# Editing a nanobody against a predicted ester cyclase from Halobacteria

Target sequence: MIIPENERLVRDFVADVLNDKRYDAITEYCHEDVVMHRPGDVDEVGLDAYIEHYRHLHRAFPDFHATIEDALADGDRVGLRLALTGTHEGELLGRAPTGTSVSFSAQIIYRLSDGRIAEEWHESDRLGLLRQLSAL

Starting nanobody, numbered sequentially rather than by an antibody scheme: QVQLQESGGGLVQAGGSLRLSCVASGRGFFIDLVVWFRQAPGKERKFVAAIKGGNTLLAESVKGRFTISRDNAKNTVHLQMNSLKPEDTAVYYCHSDDFFSGKSYWGKGTQVTVSS

Here is the predicted structure of the unmutated complex.
């Protein structure tokens, strides 16, 4: 089985950054002007924004883990289907820490240029996450 | 920067109805997920209802009585509150959350008081 180079790069990014919390590695995986597309059409640009996103996520879920359920590569695009888990220990979605163990899904499309991540599009089941945090 | 403003609160007798509105202004539109919370004096803030796209979530205590809806043309989310009870008395807050940056937007709140 041949794994495309772009797919291997994105798989390594998930392991090093999302799971192993190596924020210094972001500068090696991503362009300086990397674009993180947001719901509601206000994009975040740059390495500092990308690093802060993962720091925020990991503050909310110190034991955060992403499992790649599917990966598809076509040209300069890589698509991932992710299963995400964690324990809610920092403020998130208007909720103070609840200690709840959560599981939710995400899908991310990455576009790569010159062997580095140039932009991403993210969707995740945040309403399902809120339901799990609000089961009172 | 997004600014949220609630309106529609007031004093109502038990069994009555109120319709709250949350209007977004400033840069951008509502982030995908919009949530209503409420807080009674001396109590923690509690979840009431949420809307994301066309999907909604309601707290068990308000199911069948409250409805949440969105009017994208007016950048407004509504909370229709029917069959109000004294236990619904609280300040109601509109909240929008940017999951990616961790930026959180809160309205100033609108008081709902339900008399017996």
């Amino acid at each position: 089985m041949i794994i495309p180079e772009n797919e291997r790069l994105v798989r390594d990014f998930v392991a090093d950054v999302l799971n192993d919390k190596r924020y210094d590695a972001i500068t090696e995986y991503c362009h300086e002007d990397v674009v993180m597309h947001r719901p509601g059409d206000v994009d975040e640009v740059g390495l500092d924004a990308y690093i802060e996103h993962y720091r925020h996520l990991h503050r909310a879920f110190p034991d955060f883990h992403a499992t790649i359920e599917d990966a598809l590569a076509d040209g300069d695009r890589v698509g991932l289907r992710l299963a995400l888990t964690g324990t809610h220990e920092g403020e998130l979605l208007g909720r103070a820490p609840t200690g709840t163990s959560v599981s939710f899904s995400a899908q991310i499309i990455y576009r790569l240029s010159d062997g580095r991540i140039a932009e991403e599009w993210h969707e995740s089941d945040r309403l399902g996450l809120l339901r799990q945090l609000s089961a009172l | 920067q997004v600014q949220l403003q609630e309106s529609g609160g007031g004093l109502v007798q038990a069994g009555g109805s109120l319709r709250l509105s949350c209007v977004a202004s400033g840069r951008g539109f509502f982030i995908d997920l919009v949530v209503w919370f409420r807080q009674a004096p001396g109590k923690e803030r509690k979840f009431v209802a949420a809307i994301k796209g066309g999907n909604t979530l309601l707290a068990e205590s308000v199911k069948g009585r409250f409805t949440i809806s969105r009017d994208n043309a007016k950048n407004t989310v509504h909370l229709q509150m029917n069959s109000l009870k004294p236990e619904d008395t609280a300040v109601y807050y509109c909240h929008s959350d940017d999951f990616f940056s961790g930026k959180s937007y809160w309205g100033k709140g609108t008081q709902v008081t339900v008399s017996s």

All structures and binding outcomes here were predicted by computation, not measured.

## Round 1: D32P+L33I

In the nanobody's CDR1 loop, Asp32 formed a salt bridge with target Arg126, while Leu33 only grazed the target. According to the structural model, D32P+L33I sharply decreased binding, so the starting design remained the current lead.

Ile33 rested against target Leu127, but Pro32 made little contact. Losing the salt bridge and constraining the loop with proline may both have hurt.

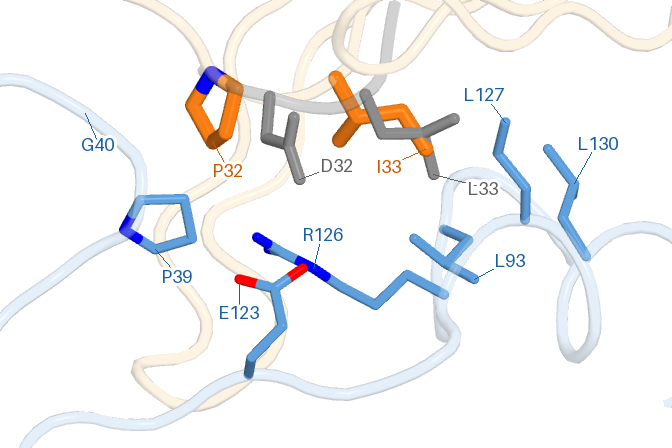
D32P+L33I, with old side chains in gray, new ones in orange, and target residues including Arg126 and Leu127 in blue. Throughout, dashed lines are the polar contacts of just the one model drawn; a bond that most other predictions lack is treated as absent in the text.

## Round 2: F29I+F100Y

Phe29 in CDR1 brushed target Gly40, and Phe100 in CDR3 lay against target Arg38, His53 and His122. What the pair did, basically, was leave predicted binding about where it was, and it was not kept.

Tyr100 preserved the ring's contacts and added a hydrogen bond to the target's His122 backbone, while Ile29 found no lasting partner. The new bond may have been worth little, or been offset by F29I.

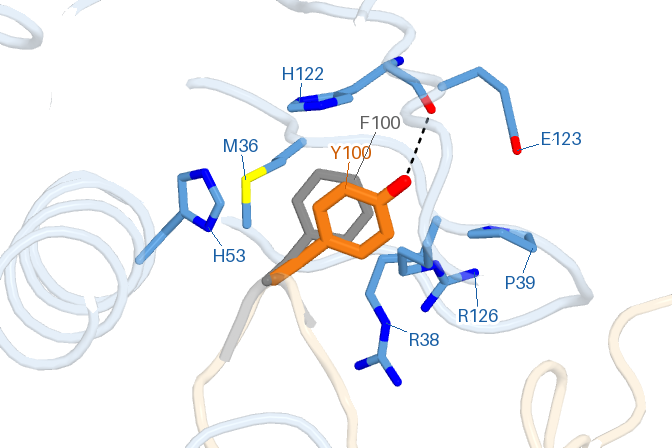
F100Y beside target Arg38, His53 and His122.

## Round 3: D32P+T56N

Proline again replaced Asp32, the partner of target Arg126, this time alongside an edit to CDR2's Thr56, which skimmed target Leu127. Predicted affinity showed a steep decline from the current lead.

Pro32 settled against target Gly40 and Asp41, and Asn56 stayed peripheral. D32P was the likely culprit in both rounds that included it, though it was never tested alone.

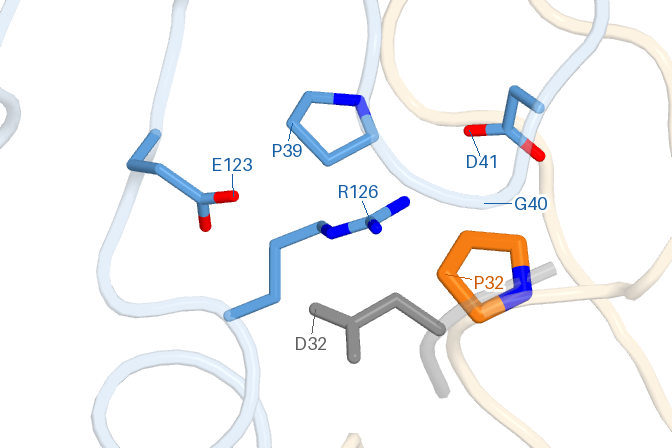
D32P near target Gly40, Asp41 and Arg126.

## Round 4: L58Y+F99W

Leu58 in CDR2 had no stable contact, whereas Phe99 in CDR3 sat among the target's Leu57, Leu92, Phe104 and Arg126. According to the model, L58Y+F99W increased binding, and this design became the current lead.

Trp99 kept those neighbors, reached target Leu129, and hydrogen-bonded to target His122 and, through its own backbone, His53. Tyr58 only brushed target Leu136. The larger indole probably filled this mostly hydrophobic pocket better, although the gain belonged to the pair.

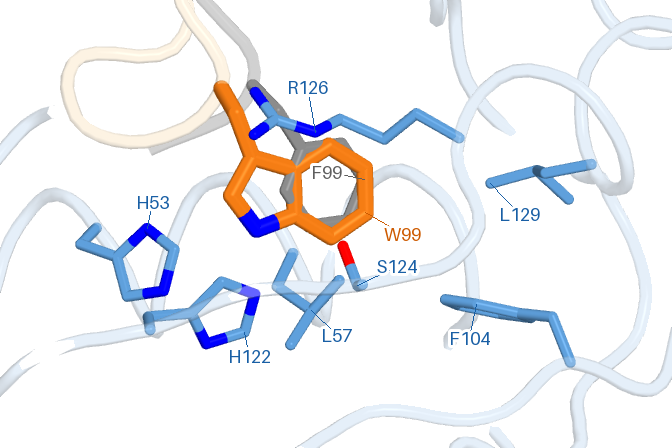
F99W among target His53, Leu57, Phe104, His122 and Leu129.

## Round 5: I31D+F100Y

Ile31 in CDR1 had no regular partner, and the binder's Phe100 still lay against target Arg38, His53 and His122. What these edits did was boost predicted binding, and both joined L58Y+F99W in the current lead.

Asp31 touched target Pro39 and engaged Arg126 through a salt bridge and a backbone hydrogen bond, while the binder's Asp32 gave up its own bridge. Tyr100 hydrogen-bonded to target Glu123 and the His122 backbone. Since F100Y brought no gain in round 2, Asp31 may have mattered more, but the backgrounds differed.

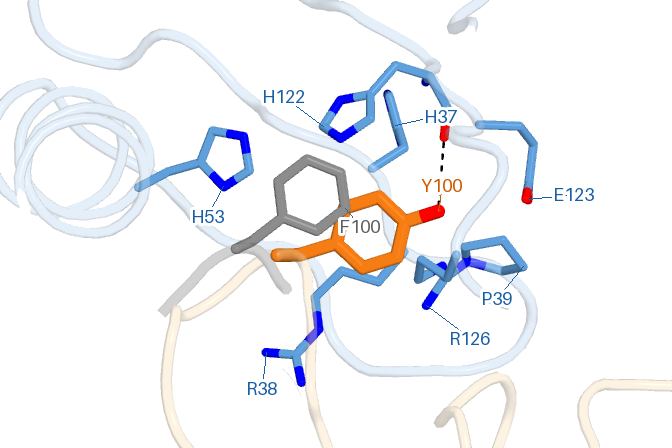
F100Y with target Arg38, Pro39, His122 and Glu123.

## Round 6: K52D+Y100H

Lys52 in CDR2 formed a salt bridge with target Glu123, close to the like charge of Arg126. The binder's Tyr100 bonded to that same glutamate. The affinity prediction was a decline from the current lead.

Asp52 paired with target Arg126, but the binder's Asp31 lost its bridge there, suggesting that the two acids competed. The smaller His100 lacked tyrosine's hydrogen bonds to target His122 and Glu123.

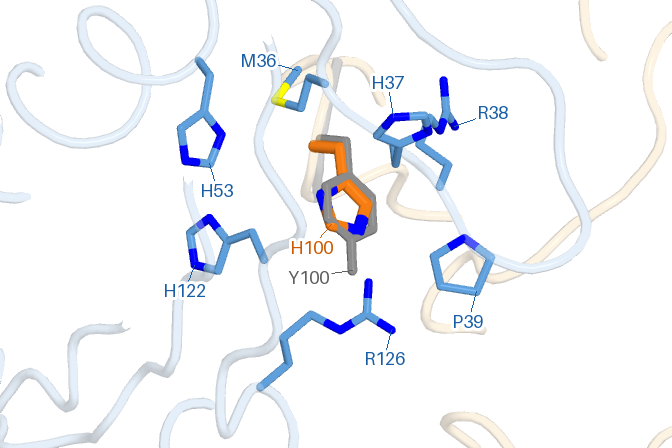
Y100H near target Met36, Arg38 and His122.

## Round 7: F30P+S101T

Phe30 in CDR1 leaned on target Gly40 and Asp41, and Ser101 in CDR3 lightly touched target Arg38, Glu44 and Glu52. According to the model, F30P+S101T left binding essentially unaffected, and the current lead stayed.

Pro30's backbone hydrogen-bonded to target Arg38, and Thr101 met target Glu44. The binder's Asp32 regained its bridge to target Arg126 as Asp31 lost its backbone bond there, so gains and losses plausibly canceled.

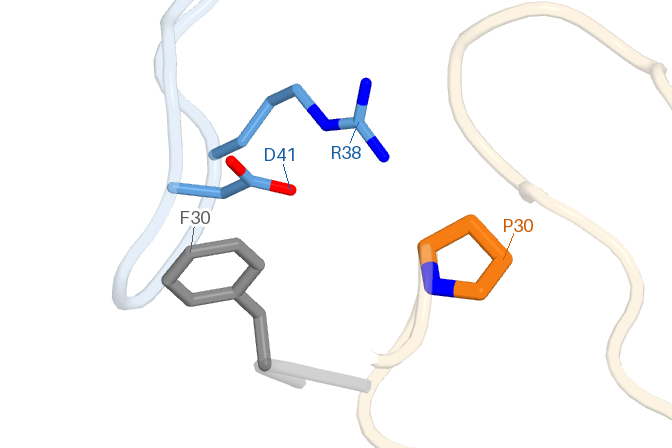
F30P beside target Arg38 and Asp41, with the old binder laid onto the new pose.

## Round 8: D31E+W99R

The binder's Asp31 held target Arg126, and Trp99 filled the hydrophobic pocket, by now hydrogen-bonding to target Ser124. What D31E+W99R did, basically, was greatly reduce predicted binding.

The nanobody could not be placed reliably, leaving no new contacts to interpret. Putting a charged arginine among leucines and a phenylalanine was probably more disruptive than lengthening an acid.

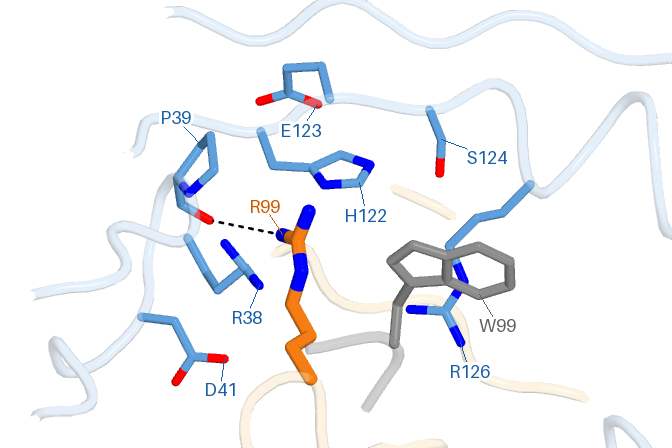
W99R with target His122, Ser124 and Arg126.

## Round 9: A50D+Y100F

Ala50 in CDR2 sat at the edge of target Leu127 and Leu130, while the binder's Tyr100 bonded to target His122 and Glu123. Predicted affinity fell far below that of the current lead.

No trustworthy arrangement of the complex emerged. Phenylalanine lacks tyrosine's hydroxyl, but earlier designs had accommodated it, so suspicion fell mainly on the charge of Asp50 beside two leucines.

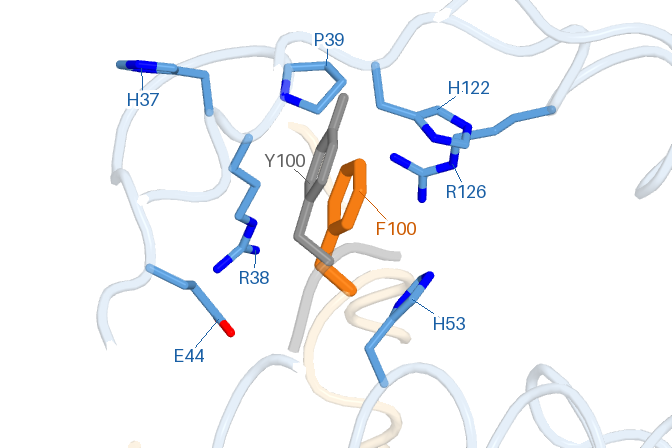
Y100F near target Arg38, His53 and His122.

## Round 10: L33N+D97G

In the current lead, Leu33 nestled against target Leu93, Arg126, Leu127 and Leu130, and CDR3's Asp97 also touched Leu93. According to the structural model, L33N+D97G decreased binding substantially.

Neither new residue kept a stable contact, and the binder's Phe30 and Asp31 lost packing too. Polar asparagine likely suited the leucine patch poorly, while glycine may have loosened CDR3.

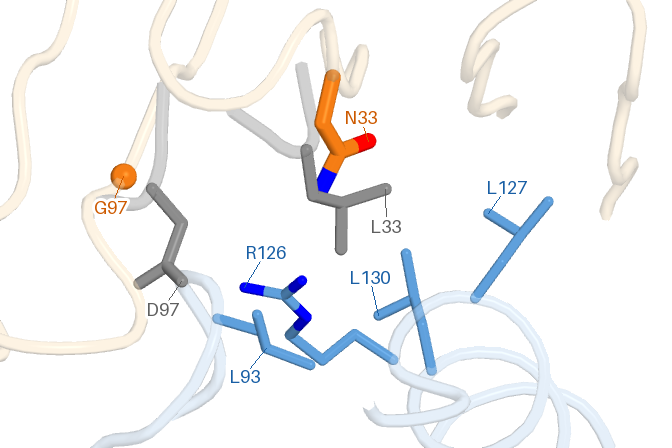
L33N+D97G facing target Leu93, Arg126, Leu127 and Leu130.

## Round 11: D97E+S101T

Two CDR3 residues each grew by a carbon: Asp97, against target Leu93, and Ser101, loosely beside target Glu44. What this did was reduce predicted binding.

Glu97 added hydrogen bonds to target His56 and the Leu93 backbone, and Thr101 remained marginal, which did not explain the decline. Small shifts elsewhere might have, since the binder's Asp31 and Trp99 lost packing against target Pro39 and Ser124, respectively.

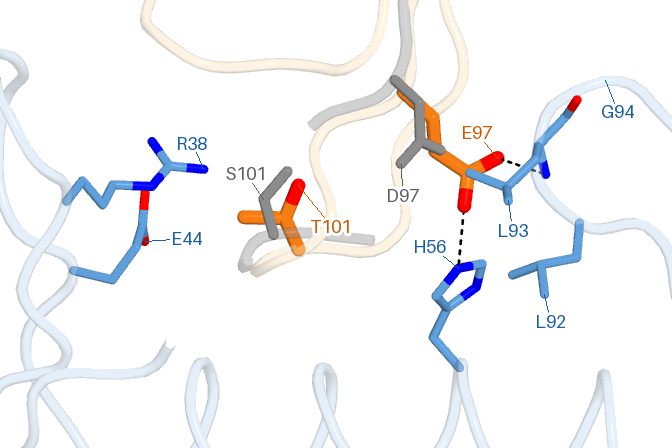
D97E+S101T near target Glu44, His56 and Leu93.

## Round 12: D97Y+Y100R

The binder's Asp97 bordered target Leu93, and its Tyr100 fitted among target Met36, Arg38, Pro39 and His122. The affinity prediction for D97Y+Y100R was a large drop from the current lead.

Tyr97 contacted target His56, Leu92 and Leu93. Arg100 formed a salt bridge with target Glu44, but sat near the positive Arg38 and lost tyrosine's hydrogen bonds. Those costs, with the binder's Phe30 losing its packing, probably outweighed the additions.

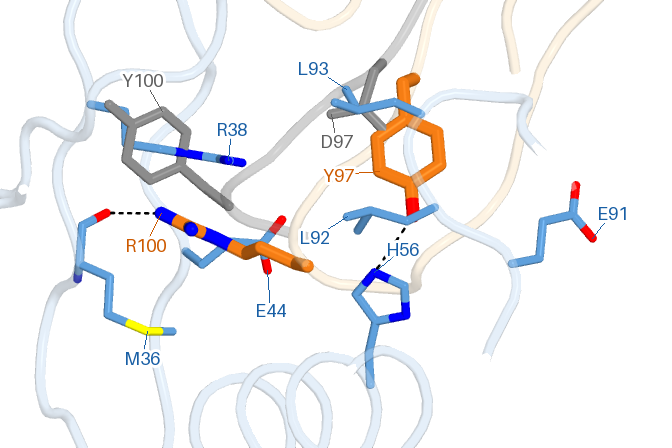
D97Y+Y100R with target Arg38, Glu44, His56 and Leu93.

## Round 13: D97L+G102S

Both edits fell in CDR3, where Asp97 met target Leu93 and Gly102 just reached target His56. According to the model, D97L+G102S strongly decreased binding.

The predicted placement was too uncertain for contacts to explain why. Leucine might seem a natural partner for target Leu93, but the loop's shape may have depended on aspartate or on glycine's flexibility.

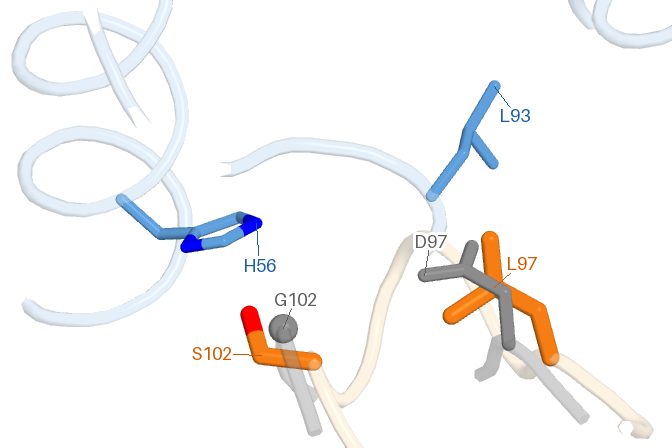
D97L+G102S beside target His56 and Leu93.

## Round 14: D98Q+S101R

Asp98 in CDR3 formed a salt bridge with target Arg38, near the acidic Asp41 and Glu44, and the binder's Ser101 skirted the same patch. What the edits did, basically, was lower predicted binding.

Arg101 bridged to both target acids but also approached Arg38, while Gln98 made no lasting contact. The new salt bridges apparently did not repay trading an attraction to Arg38 for a repulsion.

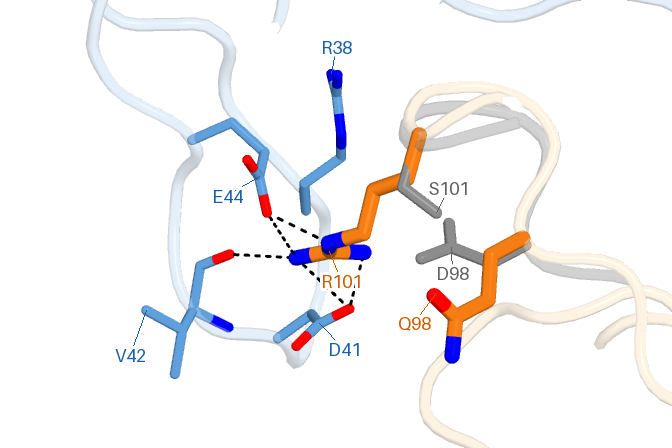
D98Q+S101R near target Arg38, Asp41 and Glu44.

## Round 15: L57Y+D98S

The nanobody's own Leu57, in CDR2, lay against target Leu130, Arg131 and Leu136, and its Asp98 paired with target Arg38. Predicted affinity declined steeply from the current lead.

Tyr57 retained only Arg131, and Ser98 swapped the salt bridge for hydrogen bonds to target Arg38 and Asp41. The binder's Asp31 also lost its bridge to target Arg126. A poorly fitting ring and weaker charge pairing could both have contributed.

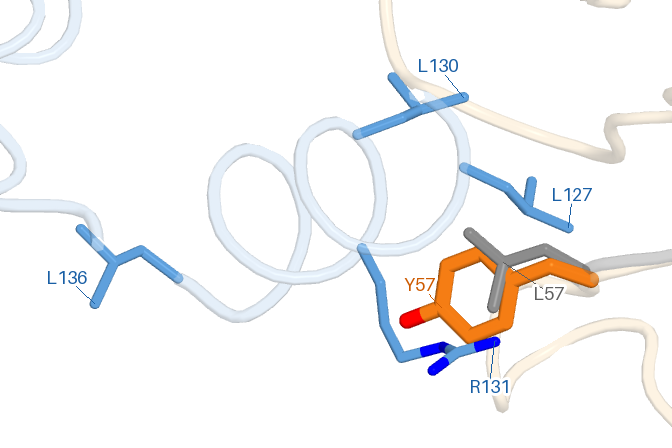
L57Y beside target Leu130, Arg131 and Leu136.

## Round 16: R27Y+Y100L

Arg27 in CDR1 formed a salt bridge with target Asp41, while the binder's Tyr100 reached target His122 and Glu123. According to the structural model, R27Y+Y100L decreased binding.

Tyr27 rested on target Val42 without the bridge. Leu100 still touched target Met36 and Arg38 but no longer reached His122 or Glu123. Nonpolar contact seemed a poor substitute for the lost polar bonds.

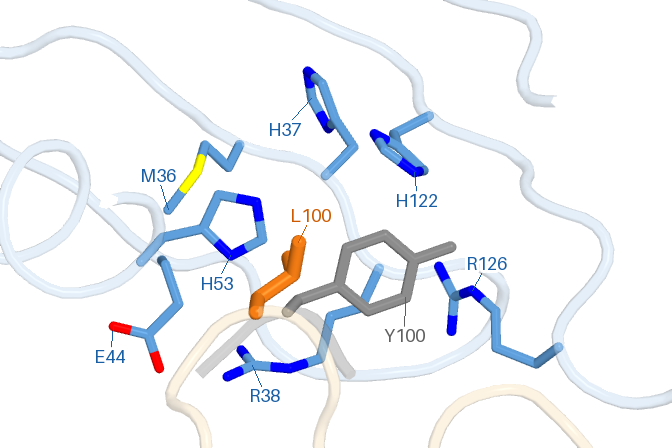
Y100L among target Met36, Arg38, Glu44 and His122.

## The best design: I31D+L58Y+F99W+F100Y

The design from round 5 finished best, with a confidently modelled interface and far better predicted binding than the start.

Final sequence: QVQLQESGGGLVQAGGSLRLSCVASGRGFFDDLVVWFRQAPGKERKFVAAIKGGNTLYAESVKGRFTISRDNAKNTVHLQMNSLKPEDTAVYYCHSDDWYSGKSYWGKGTQVTVSS

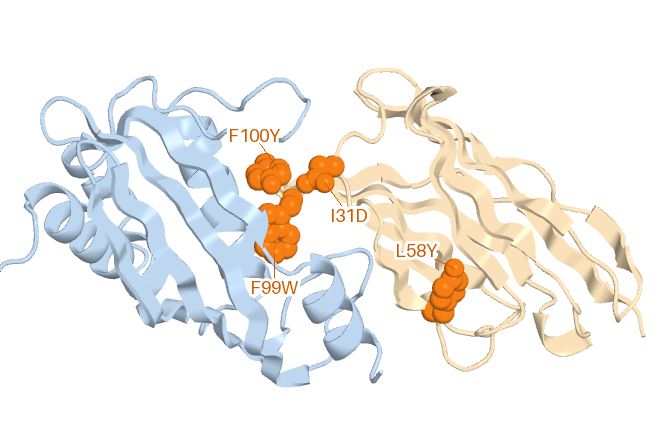
The whole final complex, with the target in pale blue, the binder in pale orange and the I31D+L58Y+F99W+F100Y side chains as orange spheres.

## What this target wants from a binder

Edits always came in pairs, so preferences at single positions are inferences. Above all, the predictions favored two aromatics in CDR3: tryptophan at 99 for the pocket lined by target Leu57, Leu92, Phe104 and Leu129, and tyrosine at 100 to lie against target Arg38 and bond to His122 and Glu123.

Around them, the favored design matched charges, pairing binder Asp31 with target Arg126, binder Asp98 with Arg38, binder Lys52 with Glu123, and binder Arg27 with Asp41. The binder's leucines at 33 and 57, with its unedited Val35 and Phe47, covered the hydrophobic surface around target Leu130.

The predictions disfavored designs with proline at binder position 32, charge at 50 or 99, a polar residue at 33, or histidine, leucine or arginine at 100, as well as every design that replaced Asp97 or Asp98. Extra hydrogen bonds and salt bridges generally brought no predicted benefit when the existing packing and charge pairs were disturbed along the way.